Designing an antibody against Dictyostelium rpc9

The antibody covers a patch of helix and loop on the DNA-directed RNA polymerase III subunit rpc9 of Dictyostelium discoideum. Two stretches of the target meet here, presenting exposed backbone among acidic, basic and hydrophobic side chains. All structures and binding outcomes below are computed, and none has been measured.

Target sequence: MKIIKKDKEEIITNFEVLQLLKHKRRIEEQVLLNEFVNNVIRYLETTPASKQTIESVKECKKSVTKLADTSGCKILTGEMLQILNIAPSSEVEVHLVIEDCEDRIDAKEVLKEIKNSLGEEAVIRDEDNL

Starting antibody Fv: VH: QVQLQESGPGLVKPSETLSLTCTVSGFSVRYYQGHWVRQAPGKGLEWLGVIPSEDEAEYNTPFTSRLTISVDTSKNQFSLKLSSVTAADTAVYYCARLRPNFDNHWGQGTLVTVSS VL: EIVLTQSPDFQSVTPKEKVTITCRASQSVGSYLHWYQQKPDQSPKLLIKHVSQLASGIPSRFSGSGSGTDFTLTINSLEAEDAATYYCQQSLSLPLTFGQGTKLEIK

Predicted starting complex, target first:
């Protein structure tokens, strides 16, 4: 999910959106807006964002970025966003969110850093959890 | 084939800006880091800097005020600018892709002389 | 910043003999220690990555060992073509740093 600031776009994670919406001041007369916000919160509560914290997100960004740097490659902003929003739980999922992953970075090490920061139980998959 | 090639003026006047470009092939500068390393005549290798992510370059401490590294993804190039040069900046300048877990590749190097 | 100190700075060696070059790090670099060979007027060439792994195309007379802060490059039977300057380099953290170099000459 993406929030646009006045002068330029700022890309934020689903966790950050969830935090903003939970702390949003409500105006009672805005019934349709309040209902929309509640629906978005309900959706985000079903995603990995619901099990994340400020600390776990910071650690994930830090550790994955460091791994990319020691691998001599770059992790793009969109790739990091997908890592945090999807919280990959397998090497196949890491390959799906990092373009040309085989040539750029060790997917096993990326997955290890994701699990160490976000926790193995922070990953939510509707169909994968059935 | 991964290849890197330095280009730019070989002679720079003191107090001016040294400007070099690394043209690469066999990989995209969007996804991989390009490093700059220099070597003064008869001296060792000195790492200058890299852009480790899309956001910020990392520079070796002595160069933080004078050095700018940039990337041009449309031309598949990365560049170095070193301002306020002196004779101490005379060196062979290398661009490199440094990936020990996978592979390392160096340009041939270009000598830049700062004339006194 | 991690300082790498090589020993010796210079060595003149008889062909076919064993050569040992050491590299000491100011703090642990784990296995992120690499060795380069540089001949006059050439770019550095990776010899050994991650302490002991030979890079592609490097003769087996080259070997590396060590851990933590103390590392060794060994050339088991020196060839004339091995006359060069050798550098260790750490990749654990930025800034990347190199040893001061060890120049080998053939007697």
């Amino acid at each position: 999910m993406k929030i646009i600031k006045k002068d330029k776009e700022e890309i934020i994670t689903n966790f950050e959106v969830l935090q903003l919406l939970k702390h949003k001041r409500r105006i009672e007369e805005q019934v349709l807006l309040n209902e929309f916000v509640n629906n978005v919160i309900r959706y985000l509560e079903t995603t990995p964002a619901s099990k994340q914290t400020i600390e776990s997100v910071k650690e994930c960004k830090k550790s994955v970025t460091k791994l990319a740097d020691t691998s001599g490659c770059k992790i793009l902003t969109g790739e990091m966003l997908q890592i945090l929003n999807i919280a990959p739980s397998s090497e196949v999922e890491v390959h799906l969110v990092i373009e040309d992953c085989e040539d750029r970075i060790d997917a096993k090490e990326v997955l290890k850093e994701i699990k160490n920061s976000l926790g193995e139980e922070a990953v939510i998959r509707d169909e994968d959890n059935l | 084939q991964v290849q890197l090639q330095e280009s730019g003026p070989g002679l720079v006047k003191p107090s001016e800006t040294l400007s070099l470009t690394c043209t690469v092939s066999g990989f995209s500068v969007r996804y991989y880091q390009g490093h700059w390393v220099r070597q003064a005549p008869g001296k060792g290798l000195e790492w200058l800097g890299v852009i480790p992510s899309e956001d910020e370059a990392e520079y070796n401490t002595p160069f933080t005020s004078r050095l700018t590294i940039s990337v041009d993804t449309s031309k598949n190039q990365f560049s170095l600018k070193l301002s306020s040069v002196t004779a101490a900046d005379t060196a062979v300048y290398y661009c490199a892709r440094l990936r020990p877990n996978f592979d390392n590749h160096w340009g041939q190097g270009t000598l830049v002389t700062v004339s006194s | 910043e991690i300082v790498l100190t090589q020993s010796p700075d210079f060595q003149s060696v008889t062909p076919k003999e064993k050569v040992t070059i050491t590299c000491r790090a100011s703090q642990s670099v784990g296995s992120y220690l690499h060795w380069y060979q540089q001949k006059p007027d050439q770019s550095p060439k990776l010899l050994i990555k991650h302490v002991s792994q030979l890079a592609s195309g490097i003769p087996s007379r080259f070997s590396g060992s060590g851990s933590g802060t103390d590392f060794t490059l060994t050339i088991n039977s020196l060839e004339a073509e091995d006359a060069a300057t050798y550098y260790c380099q750490q990749s654990l953290s930025l800034p990347l740093t190199f040893g001061q170099g060890t120049k080998l000459e053939i007697k």

Numbering runs sequentially along each chain, without an antibody scheme. At the start, the heavy-chain loop CDR-H1 lies across target G72 to L76 and R104, CDR-H2 meets target D69 and T77, and CDR-H3 bonds to the backbone of target S71, D103 and R104. Each variant is made from and compared with the best design so far, called the baseline.

What does heavy-chain Y31P do in CDR-H1?

Result: The variant is a far poorer predicted binder. Heavy-chain Y31 pairs its backbone with that of target K74, rests against target L76 and R104, and hydrogen-bonds to target E99. With proline, no reliable pose emerges. Proline lacks an amide hydrogen and restricts the backbone, which may disrupt that pairing.

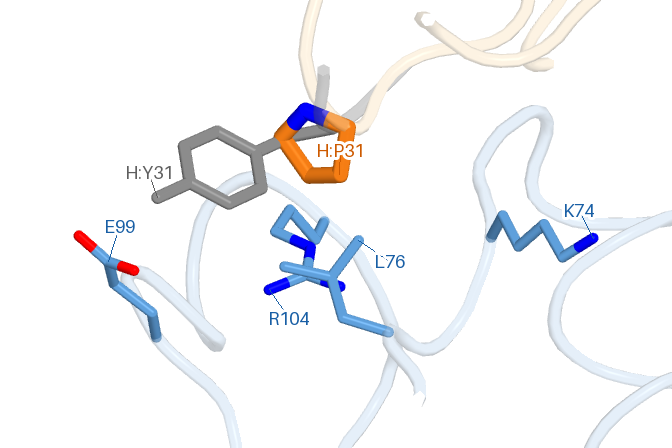
Heavy-chain Y31P, with the old side chain in gray, the new one in orange and target K74, L76, E99 and R104 in blue. The close-ups each come from a single predicted structure, whose polar contacts are dashed; a bond that most other predictions lack is treated as absent in the text.

How does heavy-chain P100H fare in CDR-H3?

Result: Predicted affinity is essentially unchanged, and the baseline stays. Neither side chain makes lasting contact with the target. A new hydrogen bond from heavy-chain Y32 to target D103 brings no evident benefit.

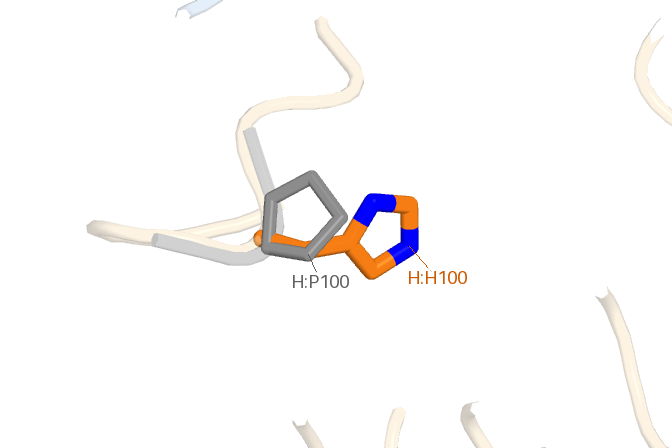
Heavy-chain P100H, with no target residue near enough to draw.

What about heavy-chain Y31I?

Result: The variant is predicted to bind more tightly and becomes the baseline. Isoleucine keeps the backbone bond with target K74 and the packing against target R104, while giving up contact with target L76 and E99. Heavy-chain Q33 now also lies against target K74. A compact, branched side chain may seat the loop better, though the contacts alone do not explain the gain.

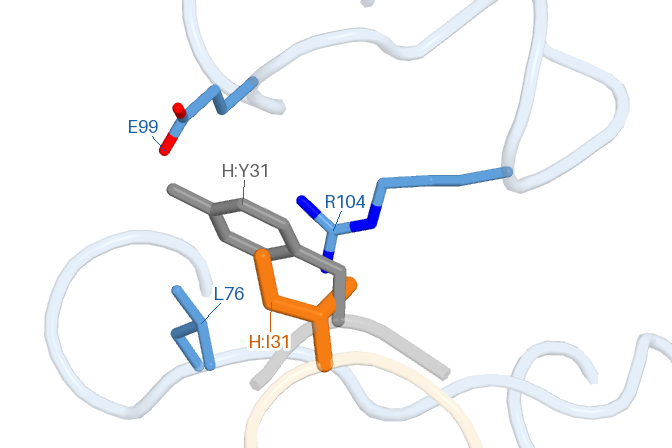
Heavy-chain Y31I beside target L76, E99 and R104.

What follows from heavy-chain P52K/L98M/P100H, spanning CDR-H2 and CDR-H3?

Result: Predicted affinity increases, and all three changes are carried forward. Where proline only rested against target D69, heavy-chain K52 adds a salt bridge. Heavy-chain L98 and P100 grazed target G72 and T70 respectively, and their replacements make no consistent contact. Heavy-chain Q33 loses its packing with target C73 and K74, and heavy-chain S53 its backbone bond to target D69. The new charge pair is a plausible contributor, but this variant does not separate the changes.

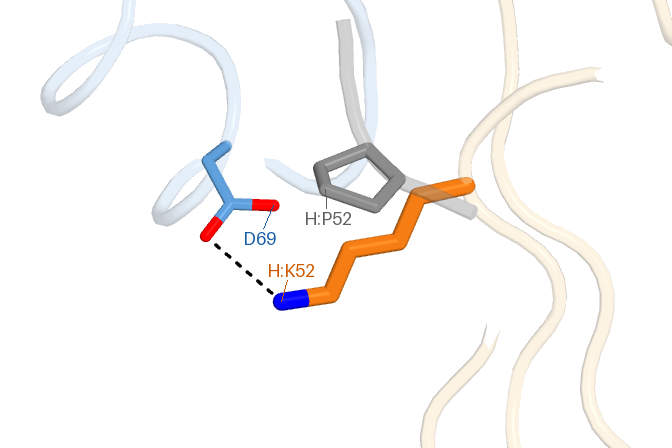
Heavy-chain P52K beside target D69.

How does heavy-chain Q33H in CDR-H1 compare?

Result: It is a better predicted binder and becomes the baseline. Glutamine hydrogen-bonded to target D69, whereas histidine packs against it. Histidine keeps the backbone pairing and packing with target G72, and adds both packing against target C73 and a hydrogen bond to its backbone. A flat, polar ring seems to suit this target loop, even though heavy-chain E56 now sits near the similarly charged target D69.

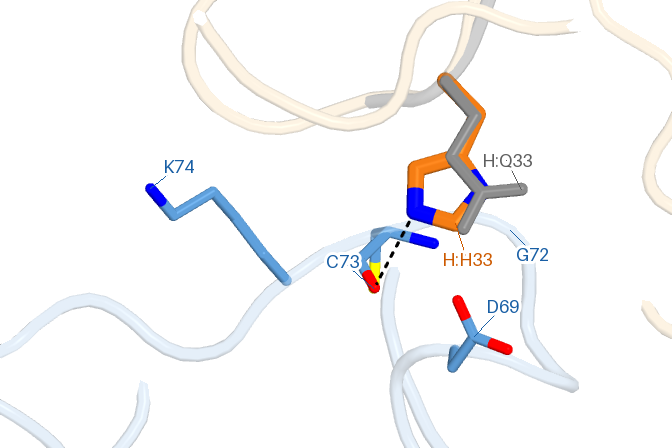
Heavy-chain Q33H among target D69, G72, C73 and K74.

What happens with heavy-chain K52F?

Result: Predicted affinity decreases sharply, so lysine stays. The salt bridge to target D69 disappears, and phenylalanine only brushes target K74. Heavy-chain I31 loses the contact with target L76 that it has in this baseline, and heavy-chain F102 trades target D103 for S71. This supports a role for positive charge opposite target D69.

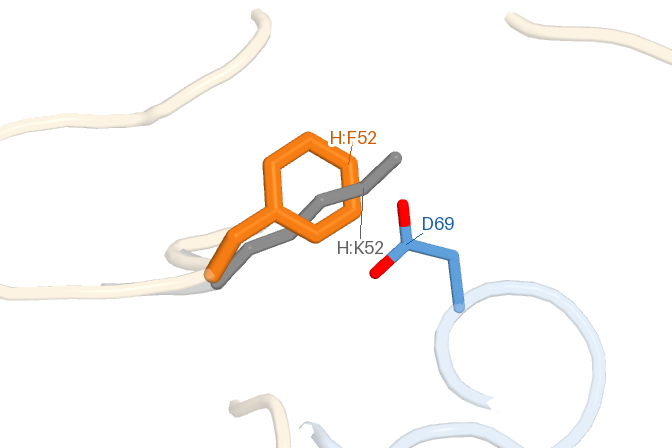
Heavy-chain K52F beside target D69.

What does heavy-chain I31Y do in this setting?

Result: The variant is predicted to bind far more weakly. Tyrosine keeps isoleucine's contacts with target K74, L76 and R104 and regains the hydrogen bond to target E99. Heavy-chain R30 and S53 gain contacts with target K74, while heavy-chain F102 leaves target D103. These contacts hardly explain so large a drop, but isoleucine is now preferred in two backgrounds and is kept.

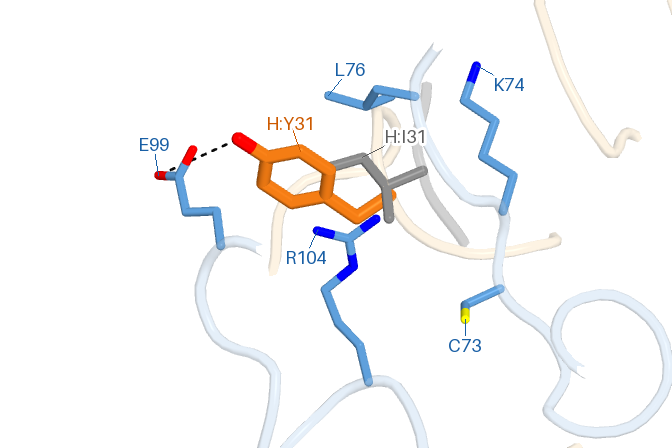
Heavy-chain I31Y near target K74, L76, E99 and R104.

How does heavy-chain R99T in CDR-H3 fare?

Result: It scores below the baseline. Arginine lies against target G72 and hydrogen-bonds to the backbone of target S71, D103 and R104. Threonine keeps only the bond to target D103, probably being too short to span both stretches. Heavy-chain H100 gains contacts with target T70 and S71, but heavy-chain Y32 and H33 lose some of their hold on target C73.

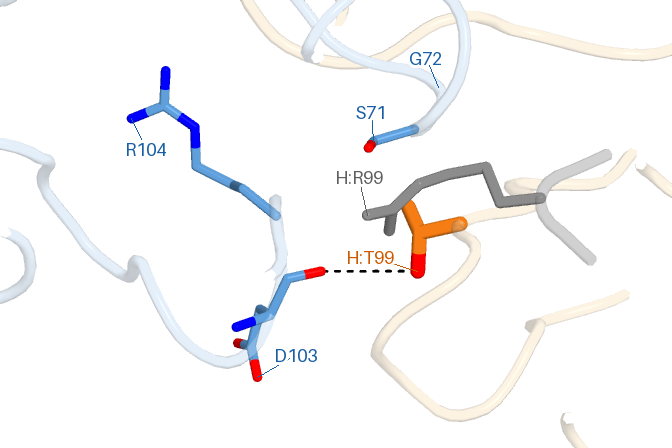
Heavy-chain R99T among target S71, G72, D103 and R104.

What about heavy-chain R30I in CDR-H1?

Result: The variant is predicted to bind worse. Both residues merely skim target K74 and L76, so the effect may be indirect: heavy-chain I31 loses its packing with target L76, as does heavy-chain R99 with target G72.

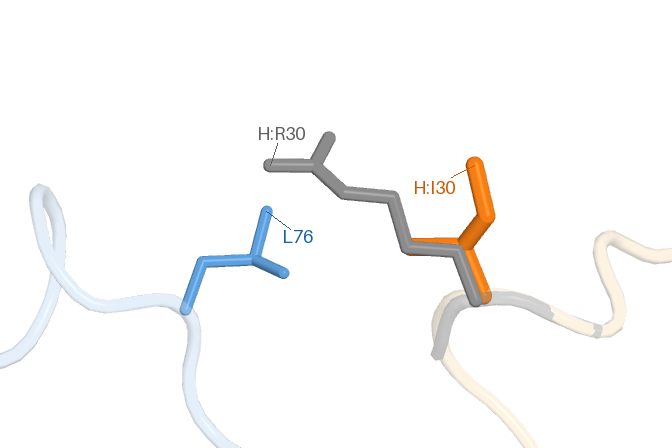
Heavy-chain R30I beside target L76.

What comes of heavy-chain I31P/D55G/R99Y, with a change in each CDR?

Result: It scores far below the baseline and has no dependable pose. Heavy-chain D55 had no regular target contact, whereas heavy-chain I31 and R99 both bonded to the target backbone. Proline at heavy-chain position 31 was already damaging alone, but each change's share here is unknown.

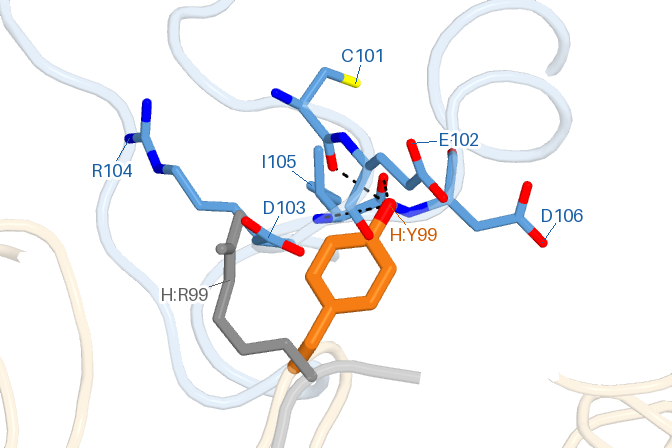
Heavy-chain R99Y near target C101 to D106, with the old binder laid onto the new pose.

How does heavy-chain F102Y in CDR-H3 compare?

Result: It scores about level with the baseline, and phenylalanine stays. Phenylalanine lies against target D103, R104 and I105, and tyrosine against D103 alone. Target D103 also gains a hydrogen bond from heavy-chain Y32 and a salt bridge from heavy-chain R99, which may offset the lost packing.

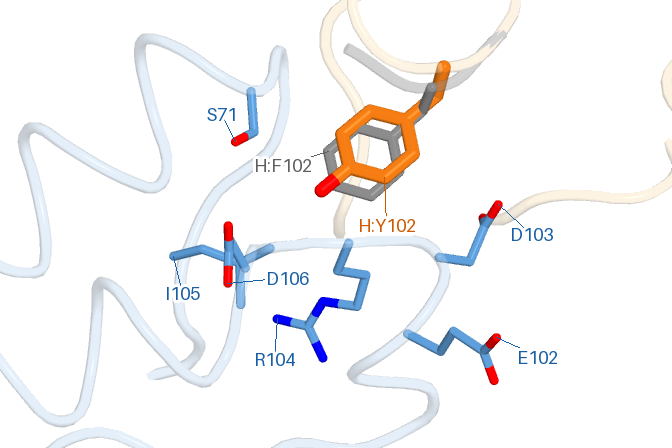
Heavy-chain F102Y near target S71 and E102 to D106.

What happens with heavy-chain I31Y/Y32F/R99A?

Result: Predicted affinity decreases greatly, and the antibody cannot be placed with confidence. All three original residues contact target R104. Alanine cannot supply arginine's side-chain hydrogen bonds, and heavy-chain I31Y was costly alone, so several losses may combine.

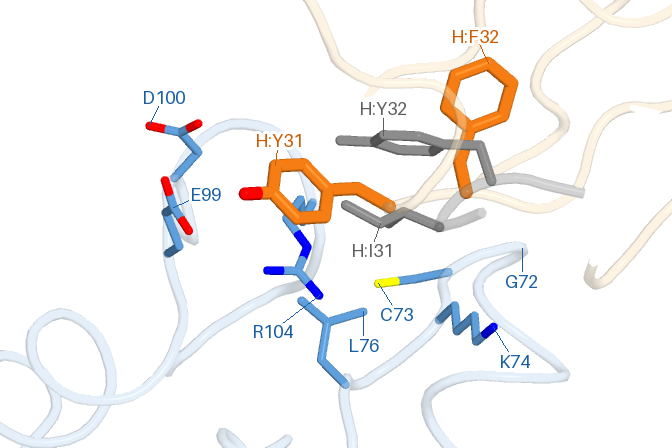
Heavy-chain I31Y/Y32F near target C73, K74, L76, E99 and R104.

What does heavy-chain Y32F do by itself in CDR-H1?

Result: The variant is a poorer predicted binder. Either ring sits against target C73 and R104, but heavy-chain R99 loses its packing with target G72, and heavy-chain F102 with target I105. The tyrosine hydroxyl may help organize the neighboring CDR-H3 contacts.

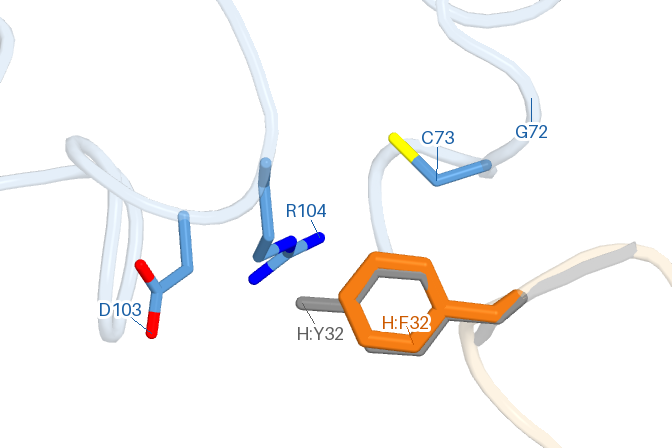
Heavy-chain Y32F among target G72, C73, D103 and R104.

How does heavy-chain R30W fare?

Result: It is predicted to bind more weakly. Tryptophan presses against target K74 and L76, which arginine only grazed, and its backbone bonds to target K74. Heavy-chain Y32 and R99 gain polar contacts with target D103. However, heavy-chain R99 again comes away from target G72. That loss and the removal of a positive charge are shared with heavy-chain R30I, and either may matter.

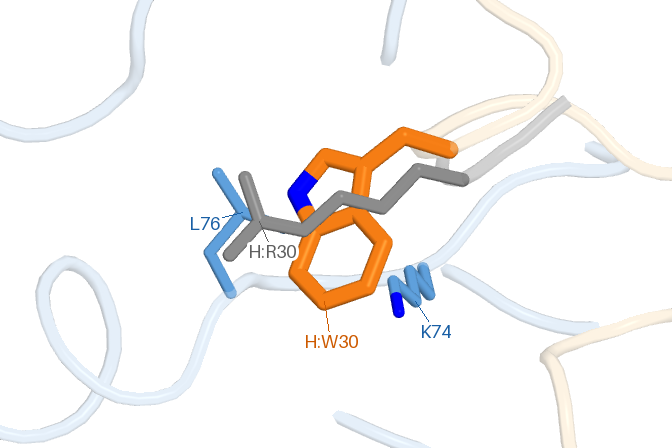
Heavy-chain R30W beside target K74 and L76.

What follows from heavy-chain Y32F/R99N/N104S?

Result: The variant is predicted to bind much worse. Heavy-chain F32 keeps tyrosine's packing and adds target D103, but heavy-chain N99 retains only arginine's bond to the target D103 backbone. Heavy-chain position 104, in CDR-H3, has no persistent contact either way. New contacts form elsewhere with target T70, S71 and E102. The shorter reach recalls heavy-chain R99T, though its effect is not isolated here.

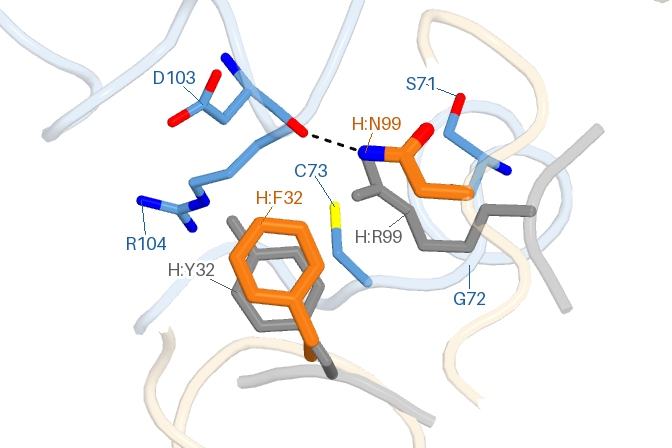
Heavy-chain Y32F/R99N among target S71, G72, C73, D103 and R104.

What about heavy-chain I31Y/R99Q with light-chain Y32N in CDR-L1?

Result: Predicted affinity decreases, and the pose shifts. Heavy-chain Q99 reproduces arginine's contacts, heavy-chain Y31 adds packing with target E99, and light-chain position 32 has no stable contact before or after. Heavy-chain Y32 trades target C73 for D103, and heavy-chain W47 meets target M1. Heavy-chain I31Y is a plausible cause, so glutamine's own effect remains open.

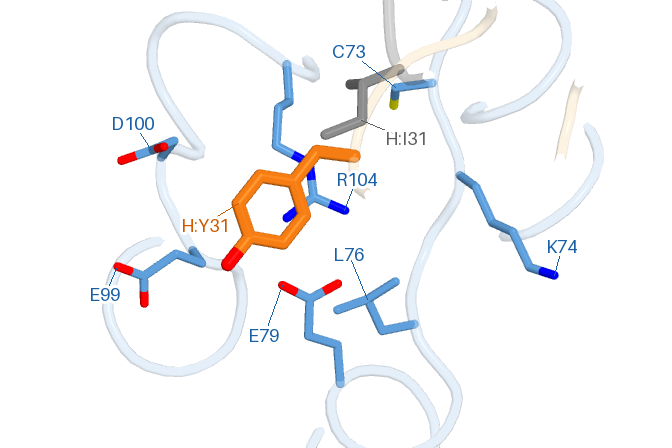
Heavy-chain I31Y near target C73, K74, L76, E99 and R104.

What does heavy-chain I31E do?

Result: The variant scores far below the baseline and yields no trustworthy pose. Isoleucine offered a nonpolar surface to target L76 and R104. Glutamate might seem a partner for that arginine, but burying its charge beside target L76 and near the acidic target E99 is probably unfavorable.

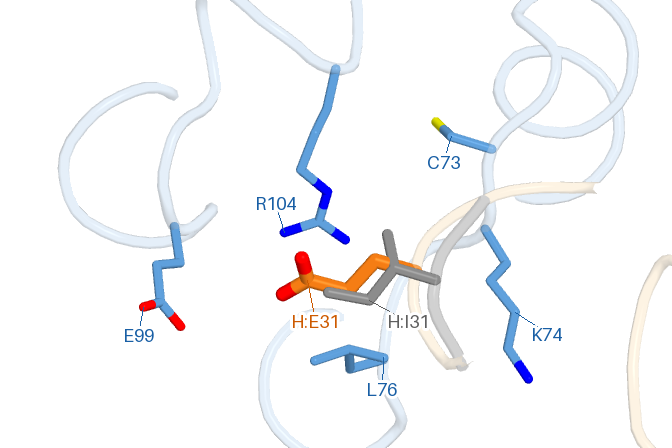
Heavy-chain I31E near target K74, L76, E99 and R104.

How does heavy-chain I31Y/Y32Q/R99Y compare?

Result: It is a much poorer predicted binder, with no reliable pose to inspect. The variant restores the disfavored tyrosine, removes the ring lying against target C73 and R104, and replaces the arginine that spans both target stretches. Any of these could contribute.

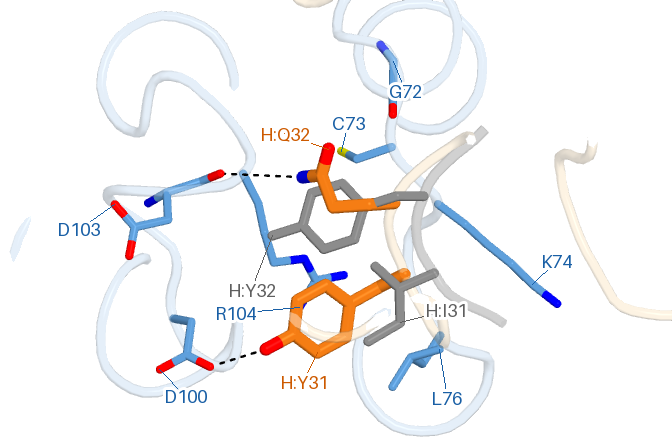
Heavy-chain I31Y/Y32Q near target C73, K74, L76, D103 and R104.

The best design overall carries heavy-chain Y31I/Q33H/P52K/L98M/P100H and an unchanged light chain. It is predicted to bind far better than the starting antibody, with moderate confidence in its modelled interface.

Final design: VH: QVQLQESGPGLVKPSETLSLTCTVSGFSVRIYHGHWVRQAPGKGLEWLGVIKSEDEAEYNTPFTSRLTISVDTSKNQFSLKLSSVTAADTAVYYCARMRHNFDNHWGQGTLVTVSS VL: EIVLTQSPDFQSVTPKEKVTITCRASQSVGSYLHWYQQKPDQSPKLLIKHVSQLASGIPSRFSGSGSGTDFTLTINSLEAEDAATYYCQQSLSLPLTFGQGTKLEIK

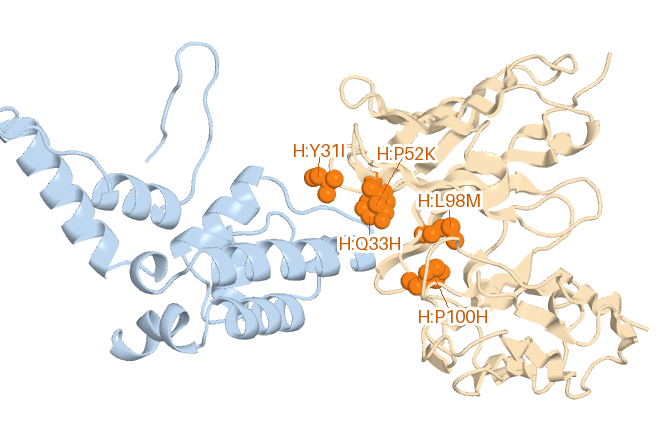
The whole final complex, with the target in pale blue, the antibody in pale orange and side chains that differ from the start as orange spheres.

The predictions favor a heavy chain that holds the backbone of target G72 to K74 while covering target D103 to I105. In CDR-H1, that means compact, hydrophobic I31 against target L76 and R104, Y32 with its hydroxyl intact, and the polar ring of H33 against target D69, G72 and C73. They also favor positive heavy-chain K52 opposite target D69, and a long hydrogen-bond donor, heavy-chain R99, reaching the backbone of both target stretches. Heavy-chain position 102 accepts phenylalanine or tyrosine, and position 100 proline or histidine, while the separate value of heavy-chain L98M is unknown.

On the heavy chain, the predictions argue against proline, glutamate or tyrosine at position 31, phenylalanine at 52, short side chains at 99, and hydrophobic replacements for R30. Added contacts alone are a poor guide on this surface, since several variants gain them and are still predicted to bind more weakly.